The target was the transcriptional regulator YkgD from Enterobacteriaceae.

Target sequence: MDALSRLLMLNAPQGTIDKNCVLGSDWQLPHGAGELSVIRWHALTQGAAKLEMPTGEIFTLRPGNVVLLPQNSAHRLSHVDNESTCIVCGTLRLQHSARYFLTSLPETLFFSTG

Starting minibinder sequence: MRSVYFALYRSSKGIYIFVAQFSEKENGDGDYAFNIDISILHVESEEELKEYEELIEEAIKDARKKYGNNFEIVFKER

Nothing was measured in a laboratory: all structures were computed, and each effect was judged from the predicted interface.

The first step made the change S11M in a binder loop, where the serine had no consistent contact with the target. The variant was predicted to bind better and became the incumbent, the design on which further changes were made. The methionine lay against target F101, probably helping to bury that aromatic ring.

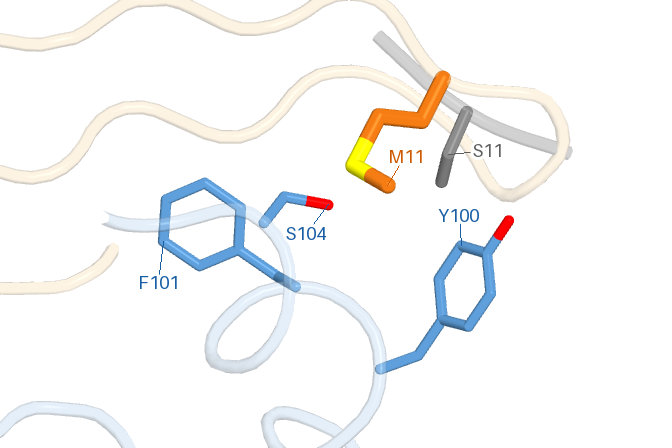
S11M beside target Y100, F101 and S104, with the old side chain gray, the new one orange and target residues blue. Only one of the repeated predictions is pictured each time, with dashes for its possible hydrogen bonds; the text follows the consensus of the predictions, so the two can differ.

Next, L41V in the binder's third strand was paired with Y52V in its helix. The leucine had grazed target L10, and the tyrosine had rested against it. The pair was predicted to weaken binding greatly and was discarded. No reliable arrangement of the complex emerged, although two shorter side chains may have left target L10 poorly covered.

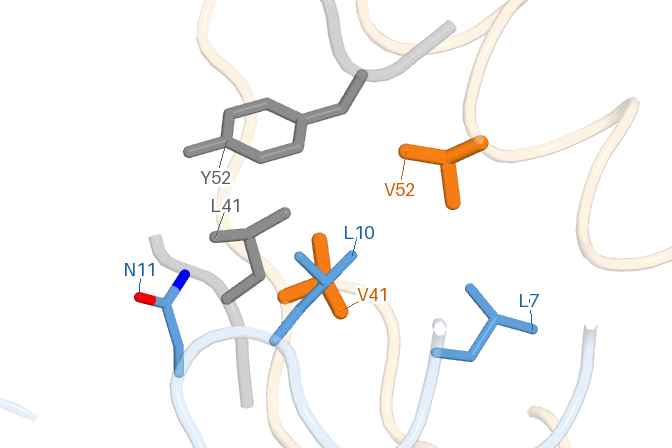
L41V and Y52V with target L7, L10 and N11.

R2V and A59W altered the binder's N-terminal loop and helix. The arginine had touched target F111 and hydrogen-bonded to the backbone of target F110 and S112, while the alanine had sat against target A3, L4 and L7. This variant severely underperformed in silico. It could not be placed with confidence, plausibly because tryptophan needed more room than the target helix allowed.

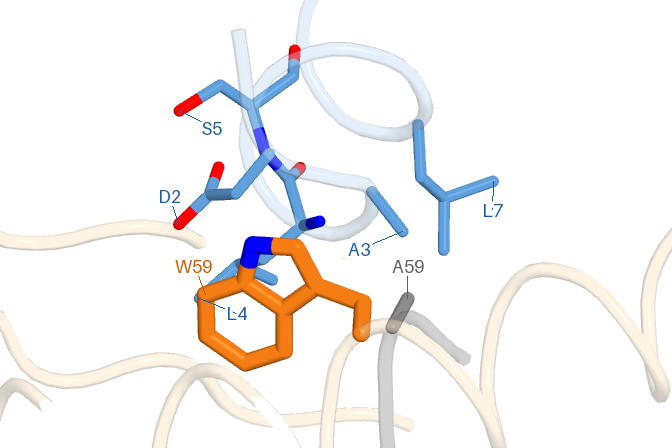
A59W, overlaid on the earlier design's pose, with target A3, L4 and L7.

The following step combined F22M in the second strand with I36V in the third. The phenylalanine had contacted target G64, V66 and F111 through T113, and the isoleucine target W41 and V66. Binding was predicted to be worse. Methionine retained only target V66 and F111, and valine only W41, while binder R2 and S3 lost their hydrogen bonds to the target backbone. Thinner packing may have loosened the binder's N-terminus.

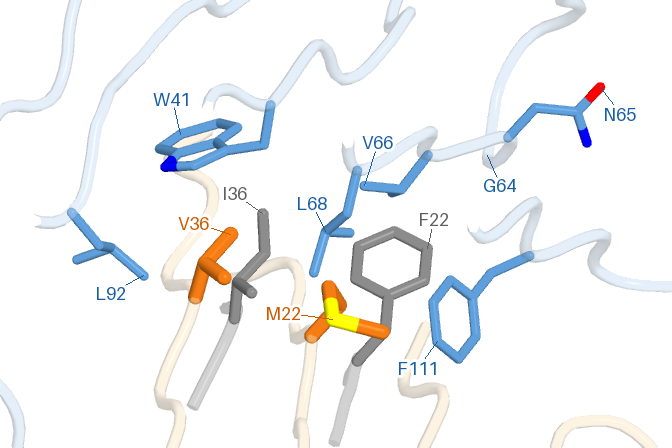
F22M and I36V among target W41, G64, V66 and F111.

In the binder helix, E58P replaced a glutamate that skimmed target A3, and A59F replaced the alanine facing target A3, L4 and L7. Together they were predicted to be strongly deleterious, and no dependable complex was obtained. Either could have been responsible, since proline interrupts helical hydrogen bonding and phenylalanine, like tryptophan, could crowd a close contact.

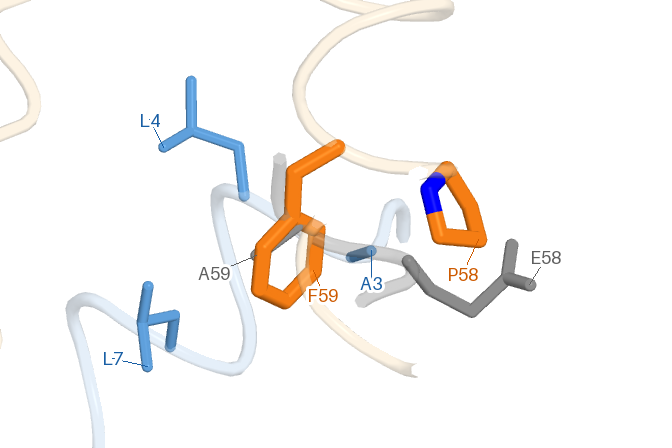
E58P and A59F opposite target A3, L4 and L7.

Y32I and F34S both fell in the third strand. The tyrosine had lacked a steady partner, whereas the phenylalanine had leaned on target A43 and T45. The variant underperformed the incumbent in silico. Isoleucine merely brushed target T45, as serine did target I17, W41 and T45, and binder R2 lost contacts with target F110 and F111. New packing by binder I36 and I38 apparently failed to offset these losses.

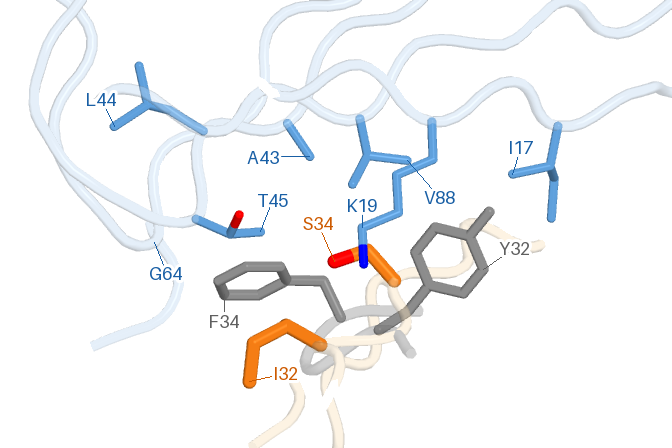
Y32I and F34S near target I17, A43 and T45.

F22P was then tried with I38A in the third strand. The phenylalanine had covered target G64, V66 and F111 through T113, and the isoleucine had met target L68 and L92. The pair was predicted to strengthen binding substantially, and both changes entered the incumbent. Proline kept target V66, F111 and T113, while alanine made only glancing contacts, including target P13 and L92. Binder V4, F18 and I36 gained target L4, I39 and L68, respectively. Smaller side chains perhaps let the sheet settle differently, but neither change could be credited alone.

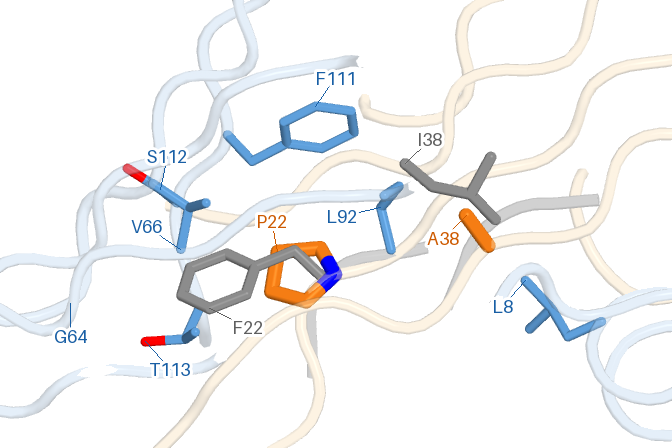
F22P and I38A with target V66, L92, F111 and T113.

Two conservative changes in the third strand followed, I36V and L41I. The isoleucine had touched target W41, L68 and L92, and the leucine target L10. The combination was predicted to be neutral and was not retained. Valine still reached target W41 and L68, and the new isoleucine still met target L10, suggesting that similar aliphatic residues sufficed.

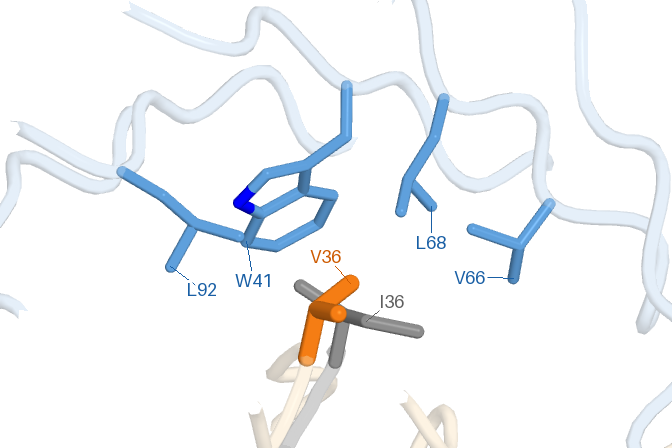
I36V beside target W41, V66, L68 and L92.

P22M and S39I came next. The proline had contacted target V66, F111 and T113; the third-strand serine had touched target L8 and hydrogen-bonded to the backbone of target L7 and N11. This design was predicted to bind far worse. Methionine lost target T113, and isoleucine lay against target L8, L10 and N11 without those hydrogen bonds. Nonpolar contact was probably a poor substitute for the hydroxyl, though the methionine may have contributed.

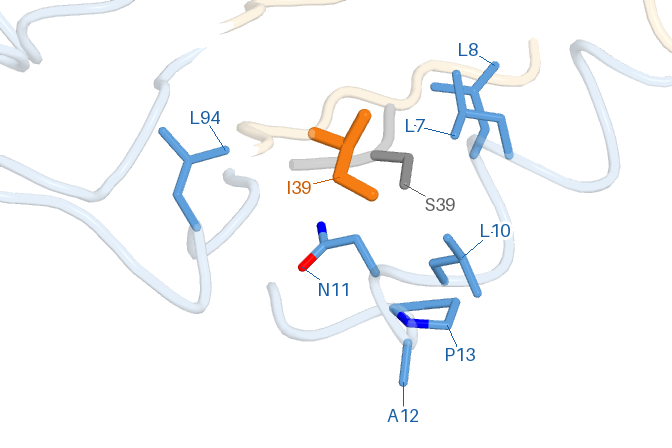
S39I alongside target L7, L8, L10 and N11.

P22N changed the same proline, accompanied by F34N at a ring that then spanned target A43 through T45, G64 and T113. The two asparagines were predicted to weaken binding. Binder N22 kept target V66 and F111 and hydrogen-bonded to the backbone of target S112, but binder N34 touched only target V66. Binder Y9, S39 and I40 also lost hydrogen bonds, so the new polar contact seemingly could not repay the wider disruption.

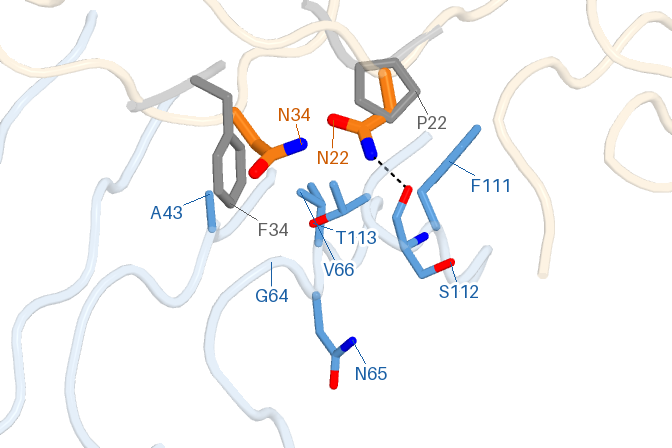
P22N and F34N with target A43, V66, F111 and S112.

Within the second strand, F18L replaced a ring touching target I39, F101 and L105, and Q21R a glutamine resting on target L8. The variant outperformed the incumbent in silico and took its place. Leucine retained only target F101, and arginine stayed on target L8. These local contacts did not explain the gain, which may have arisen elsewhere: binder I36 picked up target V66 and F111, and binder I40 reached target P13.

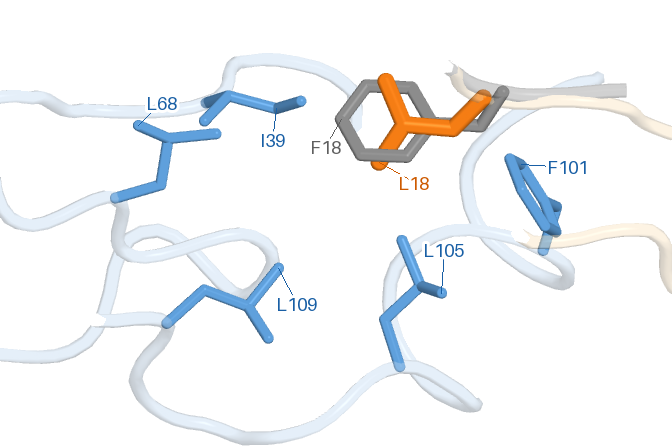
F18L among target I39, F101, L105 and L109.

E24M, at a second-strand glutamate with no regular target contact, was combined with L41I at the leucine adjoining target L10. Predicted binding was essentially unchanged, and the incumbent stood. Methionine reached target G64 and isoleucine kept target L10. Binder F34 gained contacts while binder V4, M11 and Y16 lost some, possibly an even exchange.

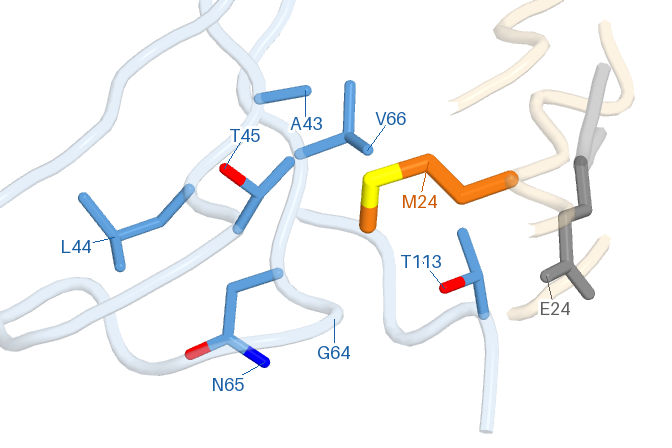
E24M near target A43, G64, V66 and T113.

Y5R was made alone in the first strand, where the tyrosine had lain across target L109 and F111. It was predicted to be highly deleterious, and the binding geometry became uncertain. A flexible, charged side chain presumably suited this hydrophobic patch much less than a broad aromatic ring did.

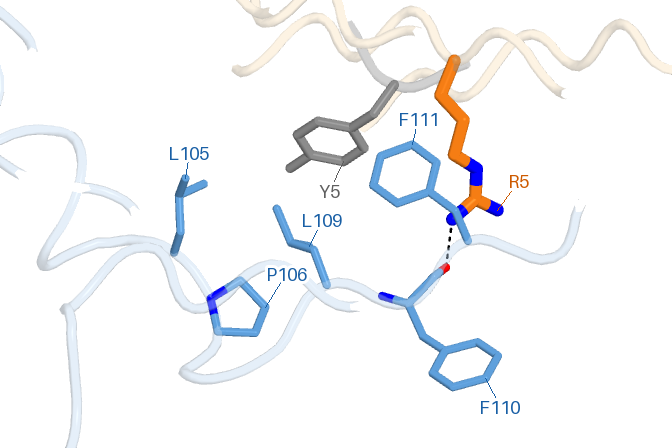
Y5R with target L105, L109 and F111.

Y5K removed the same tyrosine from target L109 and F111, while A63L enlarged a helix residue that just reached target L4. The variant fell far short of the incumbent in silico and yielded no trustworthy complex. The resemblance to Y5R pointed to the charge or the missing ring, although the leucine's effect was not isolated.

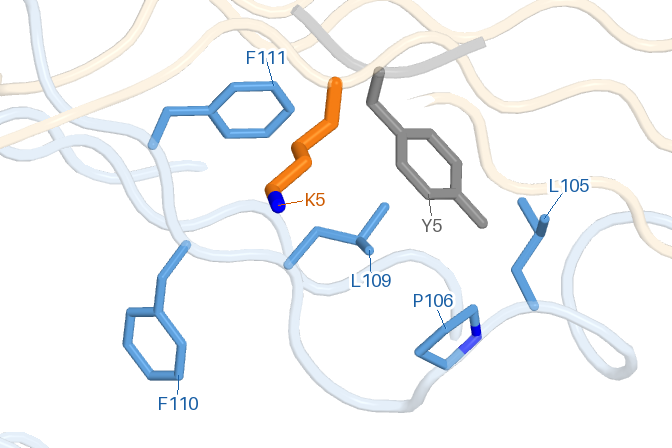
Y5K, superimposed on the earlier design's pose, with target L109 and F111.

Another step in the helix joined E57D, at a glutamate with no lasting target contact, to A63I, at the alanine bordering target L4. The changes were predicted to be neutral, and neither was kept. Aspartate remained unengaged, while isoleucine settled against target L4 and binder F34 lost target T45. Binder position 63 thus appeared to accept extra bulk without profiting from it.

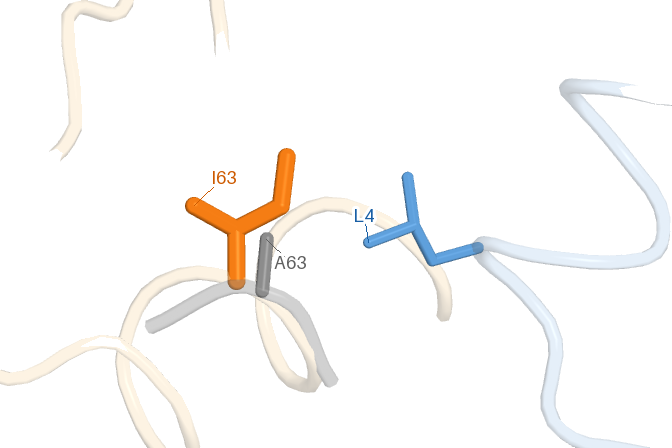
A63I next to target L4.

E24M was then examined by itself, again replacing the unengaged glutamate. It made no appreciable difference to predicted binding and was set aside. Methionine touched target G64, while binder F34 traded target T45 and G64 for W41, A43 and V66. The change seemed to redistribute packing without improving it.

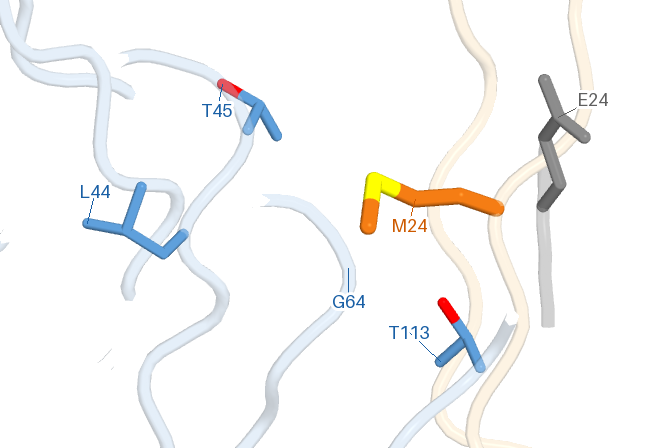
E24M beside target L44, T45, G64 and T113.

L41H put a polar ring in place of the leucine touching target L10. The variant was predicted to bind worse. Histidine contacted target L7, L10 and N11, hydrogen-bonding to N11 and the L7 backbone, but binder S39 and I40 lost their bonds to the backbone of target N11. The new bonds may have displaced more useful ones.

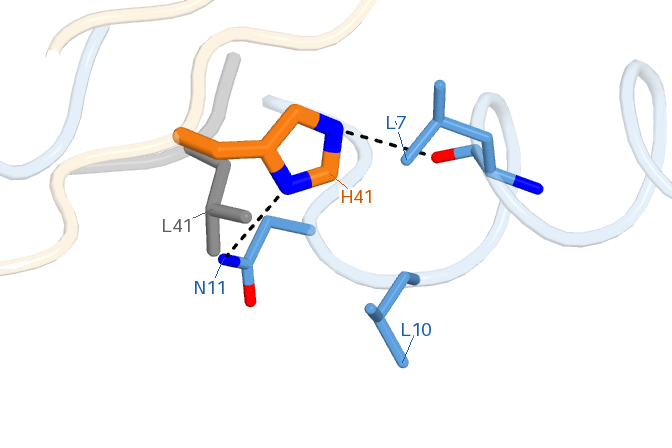
L41H with target L7, L10 and N11.

M1K was paired with Y5H. The N-terminal methionine had rested on target N65 and F110 through S112, and the tyrosine on target L109 and F111. The pair was predicted to weaken binding sharply. Histidine kept the tyrosine's partners, but lysine exchanged the methionine's packing for backbone hydrogen bonds to target T113 and G114. Binder R2 came away from target F110 and F111, suggesting that the N-terminus had slipped out of register.

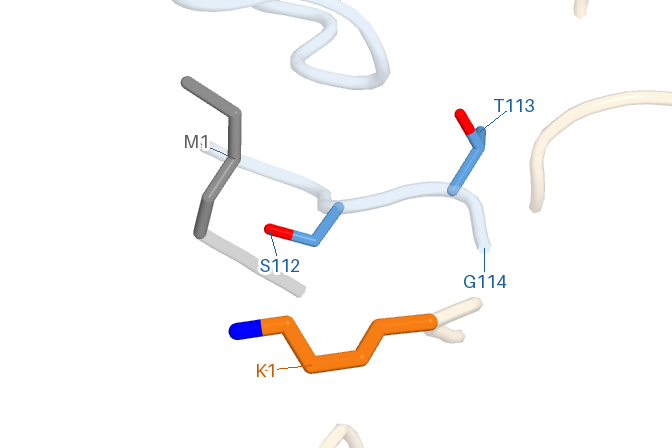
M1K, with the old binder overlaid on the new pose, beside target S112, T113 and G114.

The best design overall carried S11M, F18L, Q21R, F22P and I38A. Its interface was modelled with confidence, and it was predicted to bind far better than the starting design.

Final sequence: MRSVYFALYRMSKGIYILVARPSEKENGDGDYAFNIDASILHVESEEELKEYEELIEEAIKDARKKYGNNFEIVFKER

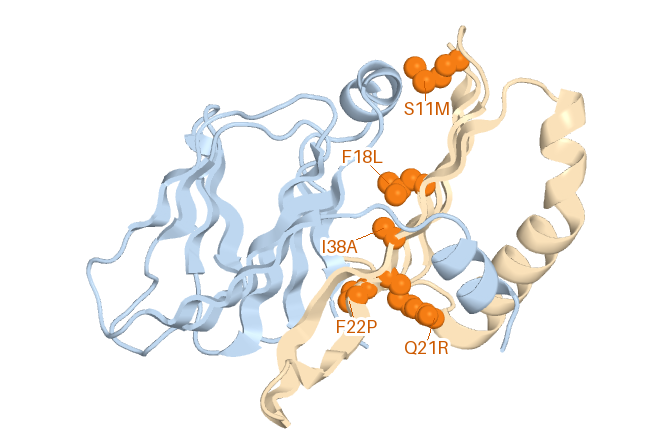
The whole final complex, with the target pale blue, the binder pale orange and side chains differing from the start as orange spheres.

Taken together, the predictions favored a largely hydrophobic sheet secured by hydrogen bonds to the target backbone. On the binder, they favored tyrosine at position 5 against target L109 and F111, methionine at 11 against target Y100 and F101, and phenylalanine at 34 near target T45. Aliphatic residues suited position 36, facing target W41, and position 41, which shared target L10 with binder Y52. Proline at 22 with alanine at 38, and leucine at 18 with arginine at 21, were supported only as pairs. The preferred designs also preserved the hydrogen bonds from binder R2 and S3 to target F110 and S112, and from binder S39 and I40 to target L7 and N11.

The predictions argued directly against arginine at binder position 5 and histidine at 41. With less certainty, because the changes came in pairs, they disfavored lysine at 1 or 5, polar residues at 34, methionine or asparagine at 22, loss of the hydroxyl at 39, valine at 52, proline at 58, and large rings in place of the alanine at 59. Added contacts were not enough in themselves, and the models generally favored those that left the hydrogen bonds to the target backbone intact.